A nanobody against a DUF6968 domain-containing protein

The starting design was a nanobody (VHH) of 113 residues, set against a DUF6968 domain-containing protein from unclassified Hyphomicrobiales. Every structure and binding outcome described here was computed, and none was measured.

Target sequence: MLKRRLNLKIQNSLLFVDIRVFPPRESDGCWMCRYEIEWPEGRQTMEAGGSDSVQSLIGALQMIGADLYTSSYHRNGELQSLGDGWTGYGFPVPYNLRDALIGEDARFF

Starting binder sequence: DVQLQASGGGSVQAGGSLRLSCVASQNISDFYDMGWYRQVPGSQRERVALITNDIWAIAGSVEGRFTISRDNAKNSIYLQMNNLKPEDSAVYYCRAYDGEEYWGQGTQVTVSS

Residues are numbered sequentially along each chain, without an antibody numbering scheme.

The binder lay with CDR2 along a target strand, where Trp56, Ile58 and framework Gly60 made backbone-to-backbone hydrogen bonds with target Gly49, Glu47 and Thr45, respectively. Binder Ile55 packed against Gly59, Gln62 and Met63 of a target helix and Pro94 of a target loop. Asn96 in that loop formed hydrogen bonds with binder Thr52 and the CDR1 backbone at Phe31 and Tyr32. Framework Arg47 and Glu63 made salt bridges with target Asp67 and Arg25, while Tyr97 in CDR3 reached target Thr70 and Arg75. Each round altered the best design so far, called the reference.

Round 1. Following p.Ile58Tyr, predicted affinity decreased sharply relative to the reference. Ile58 in CDR2 had bonded to target Glu47 through its backbone, but the variant could not be placed reliably on the target. An aromatic ring may have been too bulky beside the paired strands. The reference stood.

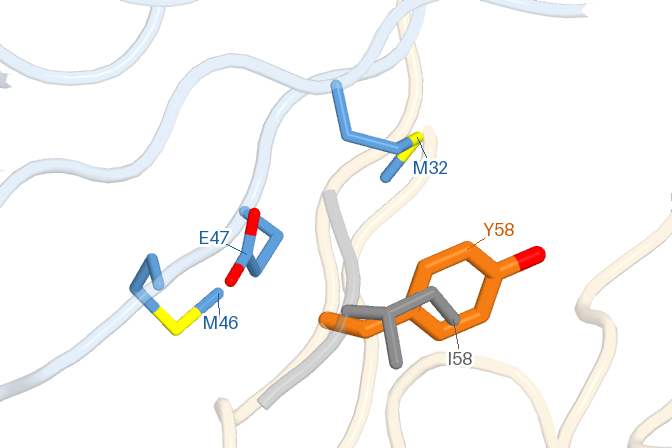
The p.Ile58Tyr substitution near target Met32, Met46 and Glu47, with the old side chain in gray, the new one in orange and target residues in blue. Dashes in these pictures mark polar contacts in a single prediction; the text goes by what most predictions agree on, which may be fewer bonds.

Round 2. The variant p.Tyr32Asp + p.Ala57Pro + p.Ile58Leu gave a large predicted loss of affinity and was dropped. Tyr32 had packed against target Leu97, Ala57 against target Met46, and Ile58 had paired with the target strand. No dependable binding arrangement emerged. Proline suits regular strand pairing poorly and aspartate is a poor partner for leucine, but neither was tested alone.

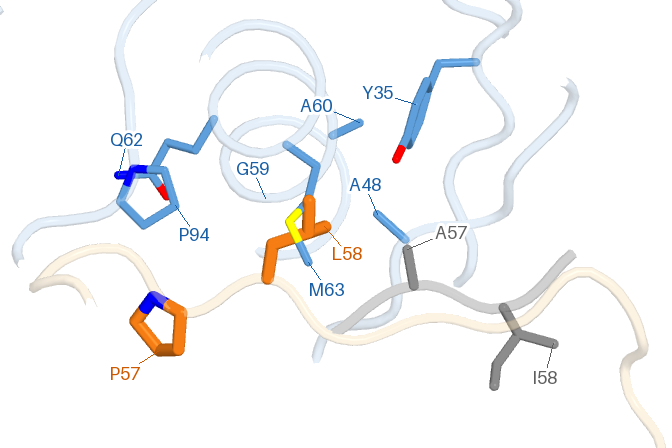
The p.Ala57Pro and p.Ile58Leu substitutions laid onto the earlier design's pose, near target Tyr35, Ala48 and Met63.

Round 3. The p.Asn53Thr + p.Ala59Leu variant was expected to lose affinity, and was not kept. Asn53 in CDR2 had rested against target Asn96, which threonine only grazed, and binder Thr52 lost its hydrogen bond to the same residue. Leu59, like the alanine before it, scarcely reached target Thr45 and Met46, so its extra bulk added no packing.

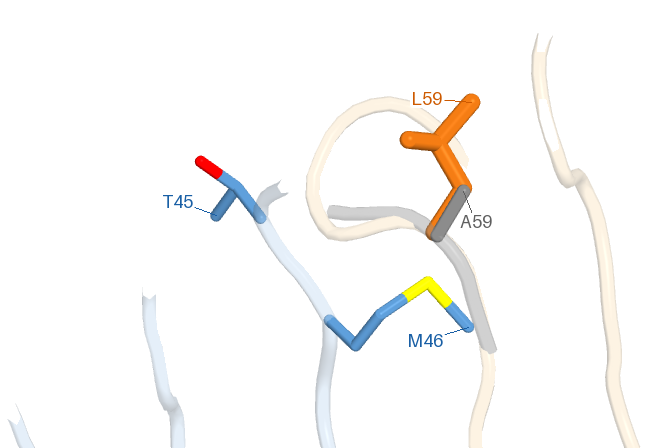
The p.Ala59Leu substitution beside target Thr45 and Met46.

Round 4. When p.Asn53Thr alone was compared with the reference, its predicted binding was judged worse. Thr53 packed against target Asn96 this time, yet the neighbouring Thr52 again lost its hydrogen bond. A side chain branched close to the backbone may have unsettled this part of CDR2. Asn53 was retained.

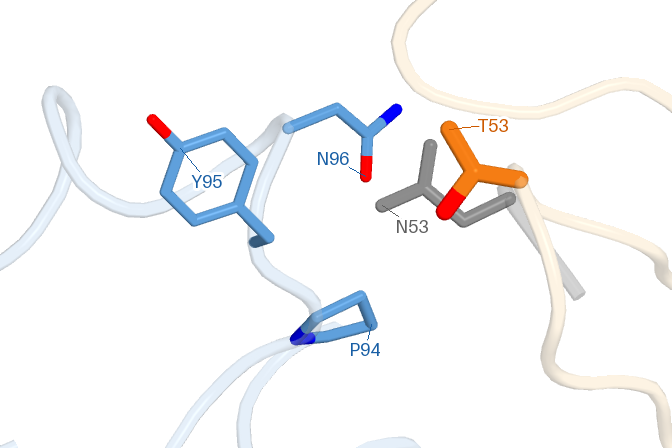
The p.Asn53Thr substitution beside target Pro94, Tyr95 and Asn96.

Round 5. After p.Phe31Leu + p.Ile55Pro + p.Ile58Val, the binder was predicted to hold the target far more loosely than the reference did. The original residues had engaged the target's loop at Asn96, its helix around Met63 and its strand at Glu47. With all three changed, the binder's position became uncertain and no single cause could be assigned. The variant was discarded.

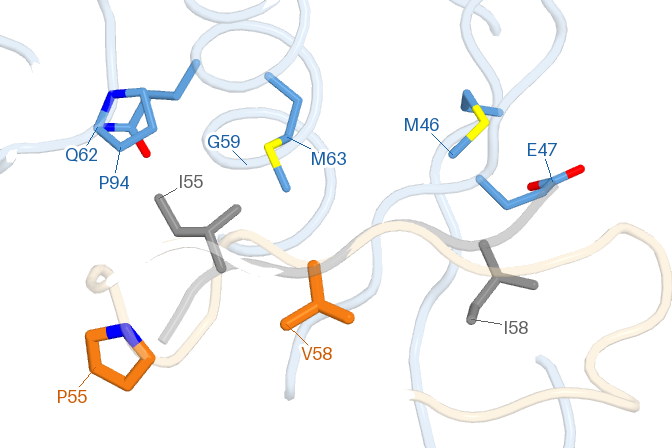
The p.Ile55Pro and p.Ile58Val substitutions laid onto the earlier design's pose, near target Glu47, Gln62, Met63 and Pro94.

Round 6. With p.Asn53Asp + p.Trp56Leu, predicted binding suffered severely, and the reference was unchanged. Trp56 had covered target Met32 and Gly49, and Asn53 had lain against target Asn96; the variant yielded no trustworthy complex. Glycine leaves a strand's surface open to a flat ring, which leucine may have failed to replace, although the new charge at position 53 could also have mattered.

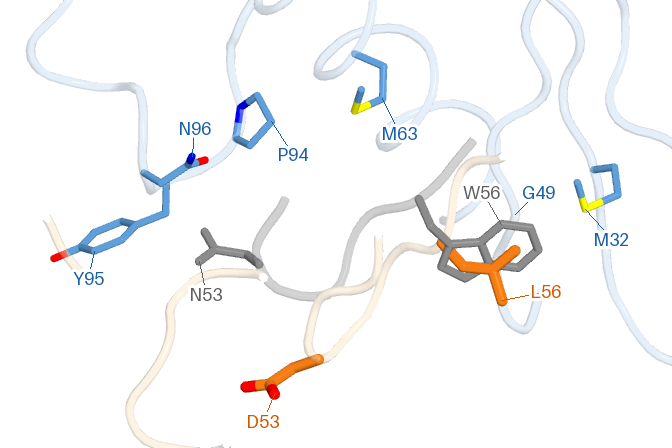
The p.Trp56Leu and p.Asn53Asp substitutions near target Met32, Gly49 and Asn96.

Round 7. Computed affinity increased following p.Ile58Thr + p.Tyr97Lys, and this variant became the reference. Thr58 kept the backbone bond to target Glu47, whereas Lys97 merely brushed target Thr70 and lacked the tyrosine's bond to target Arg75. Binder Glu63 lost its links to target Arg25 and Ser27, and Phe31 its bond to target Asn96. The contacts therefore did not explain the result, though a smaller, polar residue may have sat more comfortably at position 58.

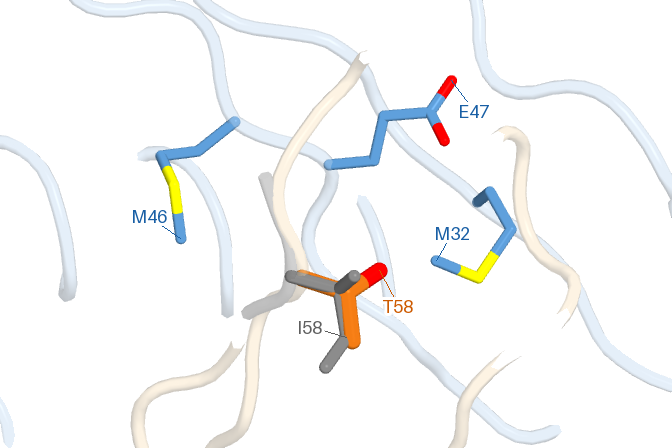
The p.Ile58Thr substitution near target Met32, Met46 and Glu47.

Round 8. The variant p.Ile55Val brought a predicted gain in affinity and was carried forward. Valine, one carbon smaller, preserved the packing against target Gly59, Gln62, Met63 and Pro94, perhaps with an easier fit. Binder Thr52 now met target Leu97 and gave up its hydrogen bond to target Asn96. The loss of that bond was thus unlikely to be the whole explanation of rounds 3 and 4.

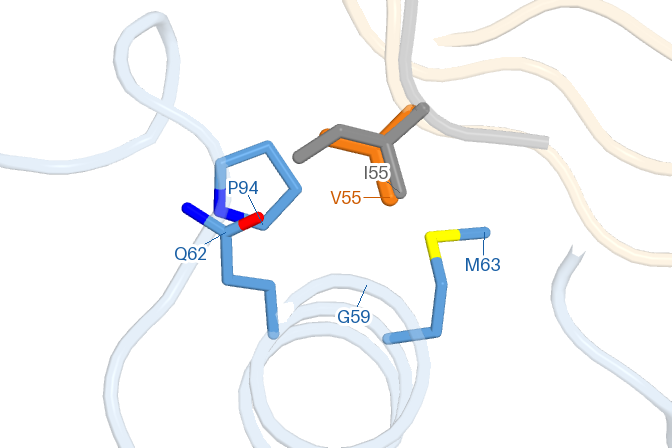
The p.Ile55Val substitution among target Gly59, Gln62, Met63 and Pro94.

Round 9. The p.Ala57Ser variant was expected to keep about the affinity of the reference. Serine retained alanine's packing against target Met46, Ala48 and Met63, and also touched and hydrogen-bonded to target Tyr35. The new bond may only have repaid the cost of taking a hydroxyl out of water. Ala57 stayed.

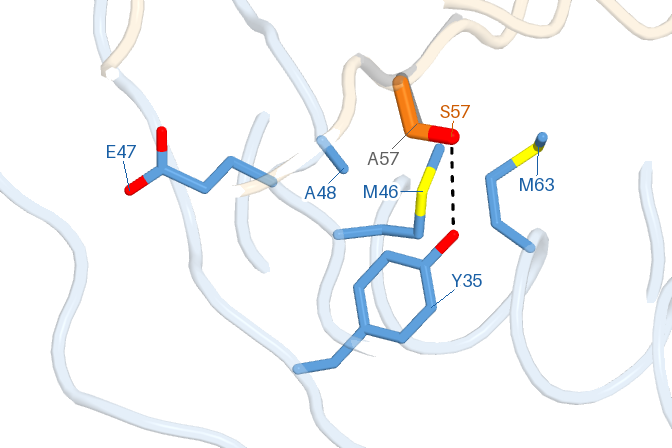
The p.Ala57Ser substitution near target Tyr35, Met46, Ala48 and Met63.

Round 10. Set against the reference, p.Asp33Tyr + p.Thr52Ser + p.Lys97Tyr was judged better in predicted binding, and replaced it. Neither Asp33 in CDR1 nor Lys97 had made steady contact, whereas both tyrosines packed against target Thr70, with Tyr33 also hydrogen-bonding to it. Ser52 kept target Pro94 but let go of Leu97. Elsewhere, binder Trp56 reached target Cys30 and Tyr32 lost its bond to target Asn96. Aromatic cover over Thr70 was a plausible benefit, although no substitution was isolated.

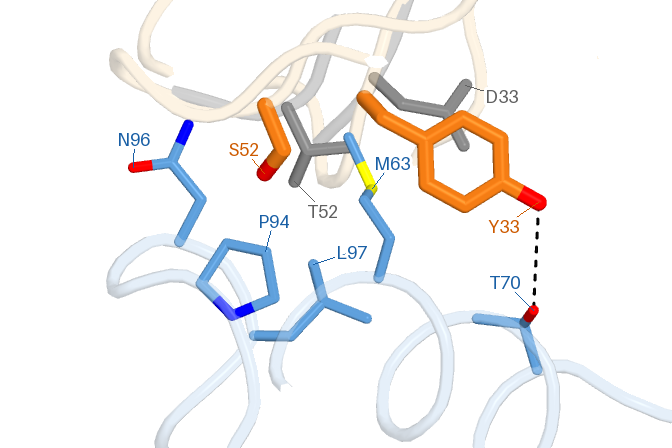
The p.Thr52Ser and p.Asp33Tyr substitutions near target Thr70, Pro94, Asn96 and Leu97.

Round 11. After p.Tyr33Thr + p.Leu50Val + p.Val55Tyr, the modelled hold on the target was about as tight as before. Thr33 largely withdrew from target Thr70, but Val50 settled against target Met63 and Tyr55 added target Ile58 to valine's partners. Binder Tyr32 and Ser52 bonded to target Asn96. These changes may have offset one another, and position 55 evidently had room for a ring. The reference stood.

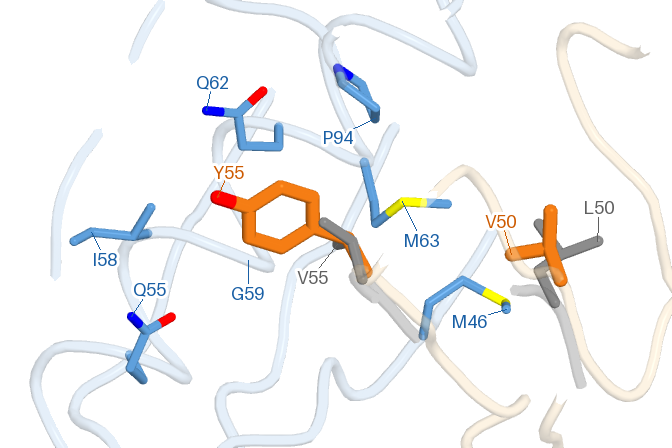
The p.Val55Tyr and p.Leu50Val substitutions near target Ile58, Gln62, Met63 and Pro94.

Round 12. In the case of p.Thr58Ile + p.Tyr97Phe, predicted binding suffered, and neither substitution was kept. The backbone bond to target Glu47 and the ring's packing on target Thr70 both survived. Binder Glu63 even regained target Arg25 and Ser27, although Trp56 lost target Cys30. Together with round 7, this suggested a preference for threonine over isoleucine at position 58, but position 97 had changed both times.

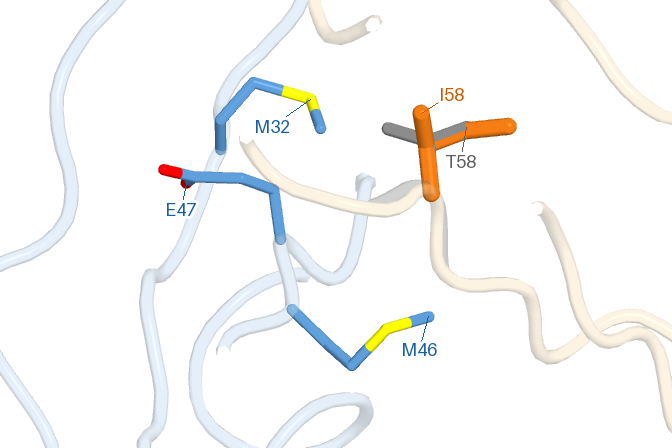
The p.Thr58Ile substitution near target Met32, Met46 and Glu47.

Round 13. Following p.Phe31Tyr + p.Tyr32Val + p.Ala57Trp, predicted affinity fell steeply and the variant was set aside. It found no reliable seat on the target. Ala57 had nestled against target Tyr35, Met46 and Ala48, where tryptophan probably lacked room. The CDR1 substitutions, at residues that had engaged target Asn96 and Leu97, may have contributed.

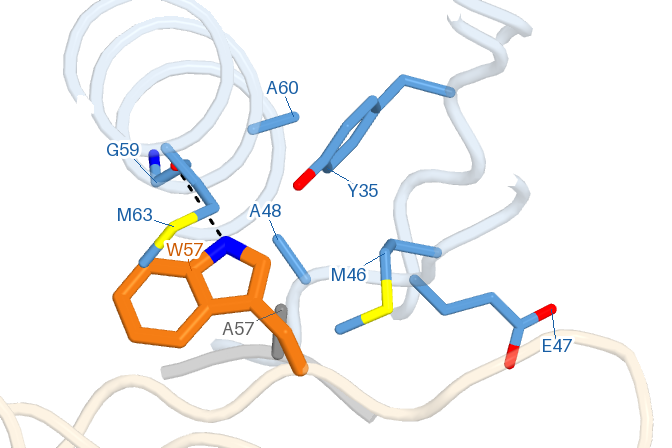
The p.Ala57Trp substitution near target Tyr35, Met46, Ala48 and Met63.

Round 14. The variant p.Ser29Thr + p.Asn53Ser + p.Thr58Gly showed approximate parity in predicted affinity and was not adopted. Ser29 and Asn53 had only skimmed the target loop; Thr29 now bonded through its backbone to target Asn96, and Ser53 bonded to target Tyr95 and Asn96. Binder Tyr33, however, lost its hydrogen bond to target Thr70. Gly58 still paired with target Glu47, showing that this contact needed no side chain.

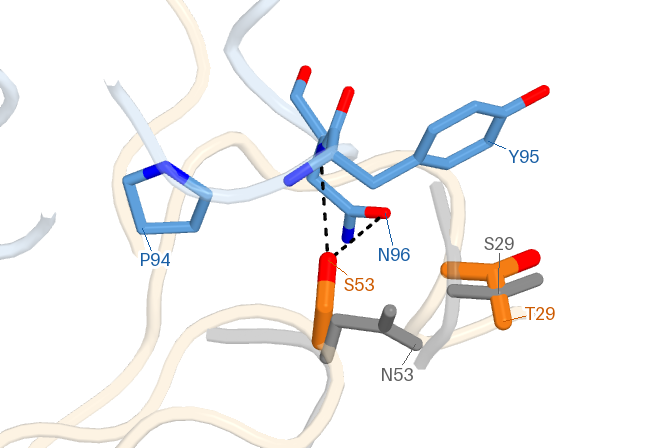
The p.Asn53Ser and p.Ser29Thr substitutions beside target Pro94, Tyr95 and Asn96.

Round 15. The p.Tyr33Ala + p.Val55Ala variant was predicted to lose affinity, so both original residues stayed. Ala33 no longer reached target Thr70, and Ala55 kept target Met63 while losing Gly59, Gln62 and Pro94. In contrast to round 11, position 55 offered nothing to compensate for the missing Tyr33, and the two methyl groups probably left too much surface uncovered.

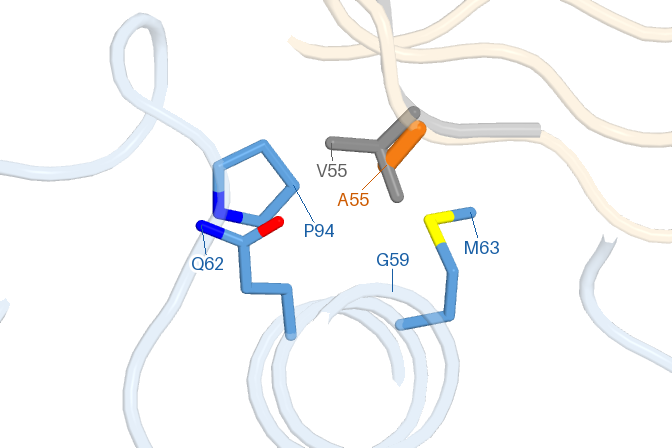
The p.Val55Ala substitution among target Gly59, Gln62, Met63 and Pro94.

Round 16. Compared with the reference, p.Ser29Tyr + p.Ile51Leu + p.Ser52Trp was judged worse in computed binding and was dropped. Tyr29 and Leu51 lost the faint contacts of their predecessors. Trp52 spread beyond target Pro94 to Ala66, Thr70 and Leu97 and bonded to Asn96, but binder Tyr33 lost Thr70 altogether. The large ring may have displaced an existing contact in making its own.

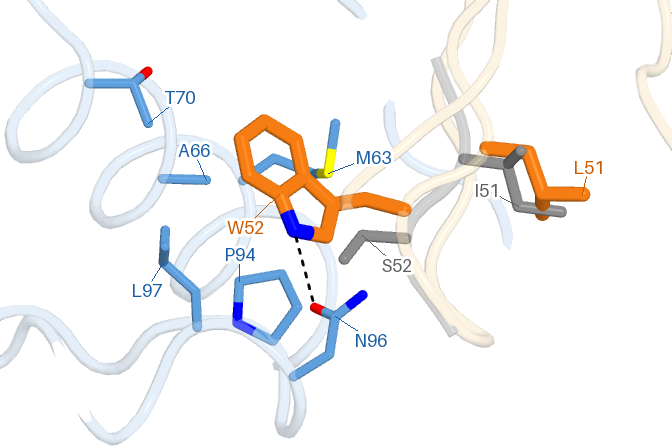
The p.Ser52Trp and p.Ile51Leu substitutions near target Ala66, Thr70, Pro94, Asn96 and Leu97.

Round 17. After p.Tyr32Trp + p.Val55Thr + p.Thr58Ala, the binder was predicted to hold on about as tightly as the reference, which remained in place. Trp32 kept target Leu97 and extended to Thr70. Thr55, similar in shape to valine, occupied the same site and hydrogen-bonded to target Gln62, while Ala58 maintained the strand pairing. The main contacts were conserved, which probably accounted for the outcome.

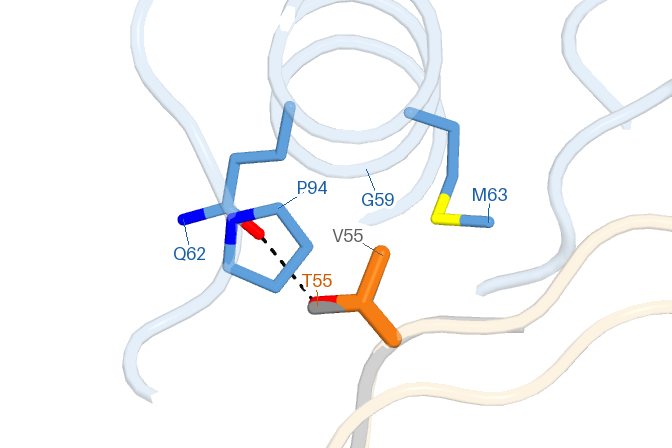
The p.Val55Thr substitution among target Gly59, Gln62, Met63 and Pro94.

Round 18. With p.Leu50Val + p.Ser52Leu + p.Val55Pro, modelled binding weakened, and the variant was not kept. Val50 and Leu52 both gained packing against target Met63, while Pro55 lost target Gln62. Since Val50 had been accommodated in round 11, crowding by Leu52 or backbone restriction by Pro55 seemed the likelier cause.

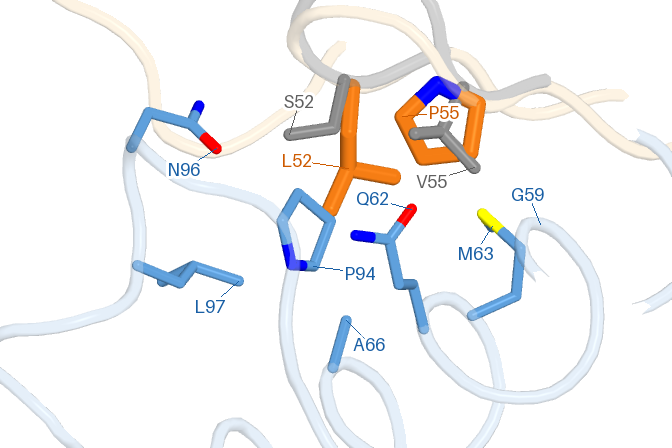
The p.Val55Pro and p.Ser52Leu substitutions near target Gln62, Met63 and Pro94.

The best design overall came from round 10 and carried p.Asp33Tyr + p.Thr52Ser + p.Ile55Val + p.Ile58Thr, with Tyr97 restored. Its interface was modelled with confidence, and its predicted binding was far better than that of the starting design.

Final binder sequence: DVQLQASGGGSVQAGGSLRLSCVASQNISDFYYMGWYRQVPGSQRERVALISNDVWATAGSVEGRFTISRDNAKNSIYLQMNNLKPEDSAVYYCRAYDGEEYWGQGTQVTVSS

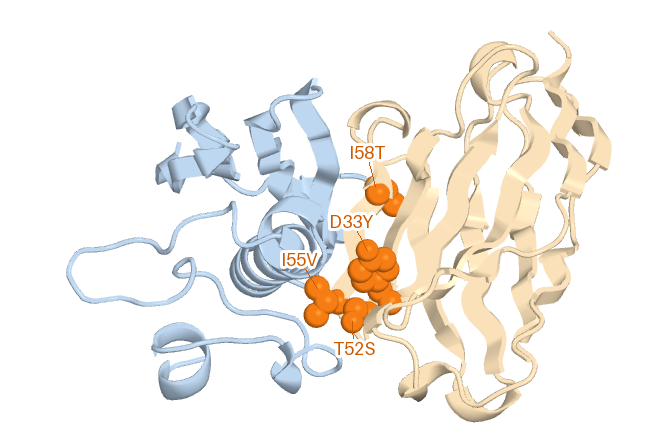
The whole final complex, with the target in pale blue, the binder in pale orange and the side chains that differ from the start as orange spheres.

The predictions favored a binder that paired its backbone at positions 56, 58 and 60 with the target strand from Thr45 to Gly49. Along this stretch they favored tryptophan at 56 over target Cys30, Met32 and Gly49, alanine or serine at 57, and threonine at 58, where glycine and alanine were also tolerated in combinations. Binder position 55 needed to cover the site between the target helix and Pro94: valine was preferred to isoleucine, and threonine or tyrosine was tolerated alongside other changes. Around this core, the favored design placed a small residue at 52, tyrosines at 33 and 97 against target Thr70, CDR1 against target Asn96 and Leu97, and framework Arg47 opposite target Asp67.

The clearest substitutions to avoid, each tested alone, were tyrosine at binder position 58 and threonine at 53. Combined variants also argued against proline at 55 or 57, tryptophan at 57, bulky residues at 52, replacing Trp56 with leucine, and trimming both 33 and 55 to alanine. Additional hydrogen bonds did not by themselves raise predicted affinity, which appeared to depend more on side chains that fitted the available space and preserved the strand pairing.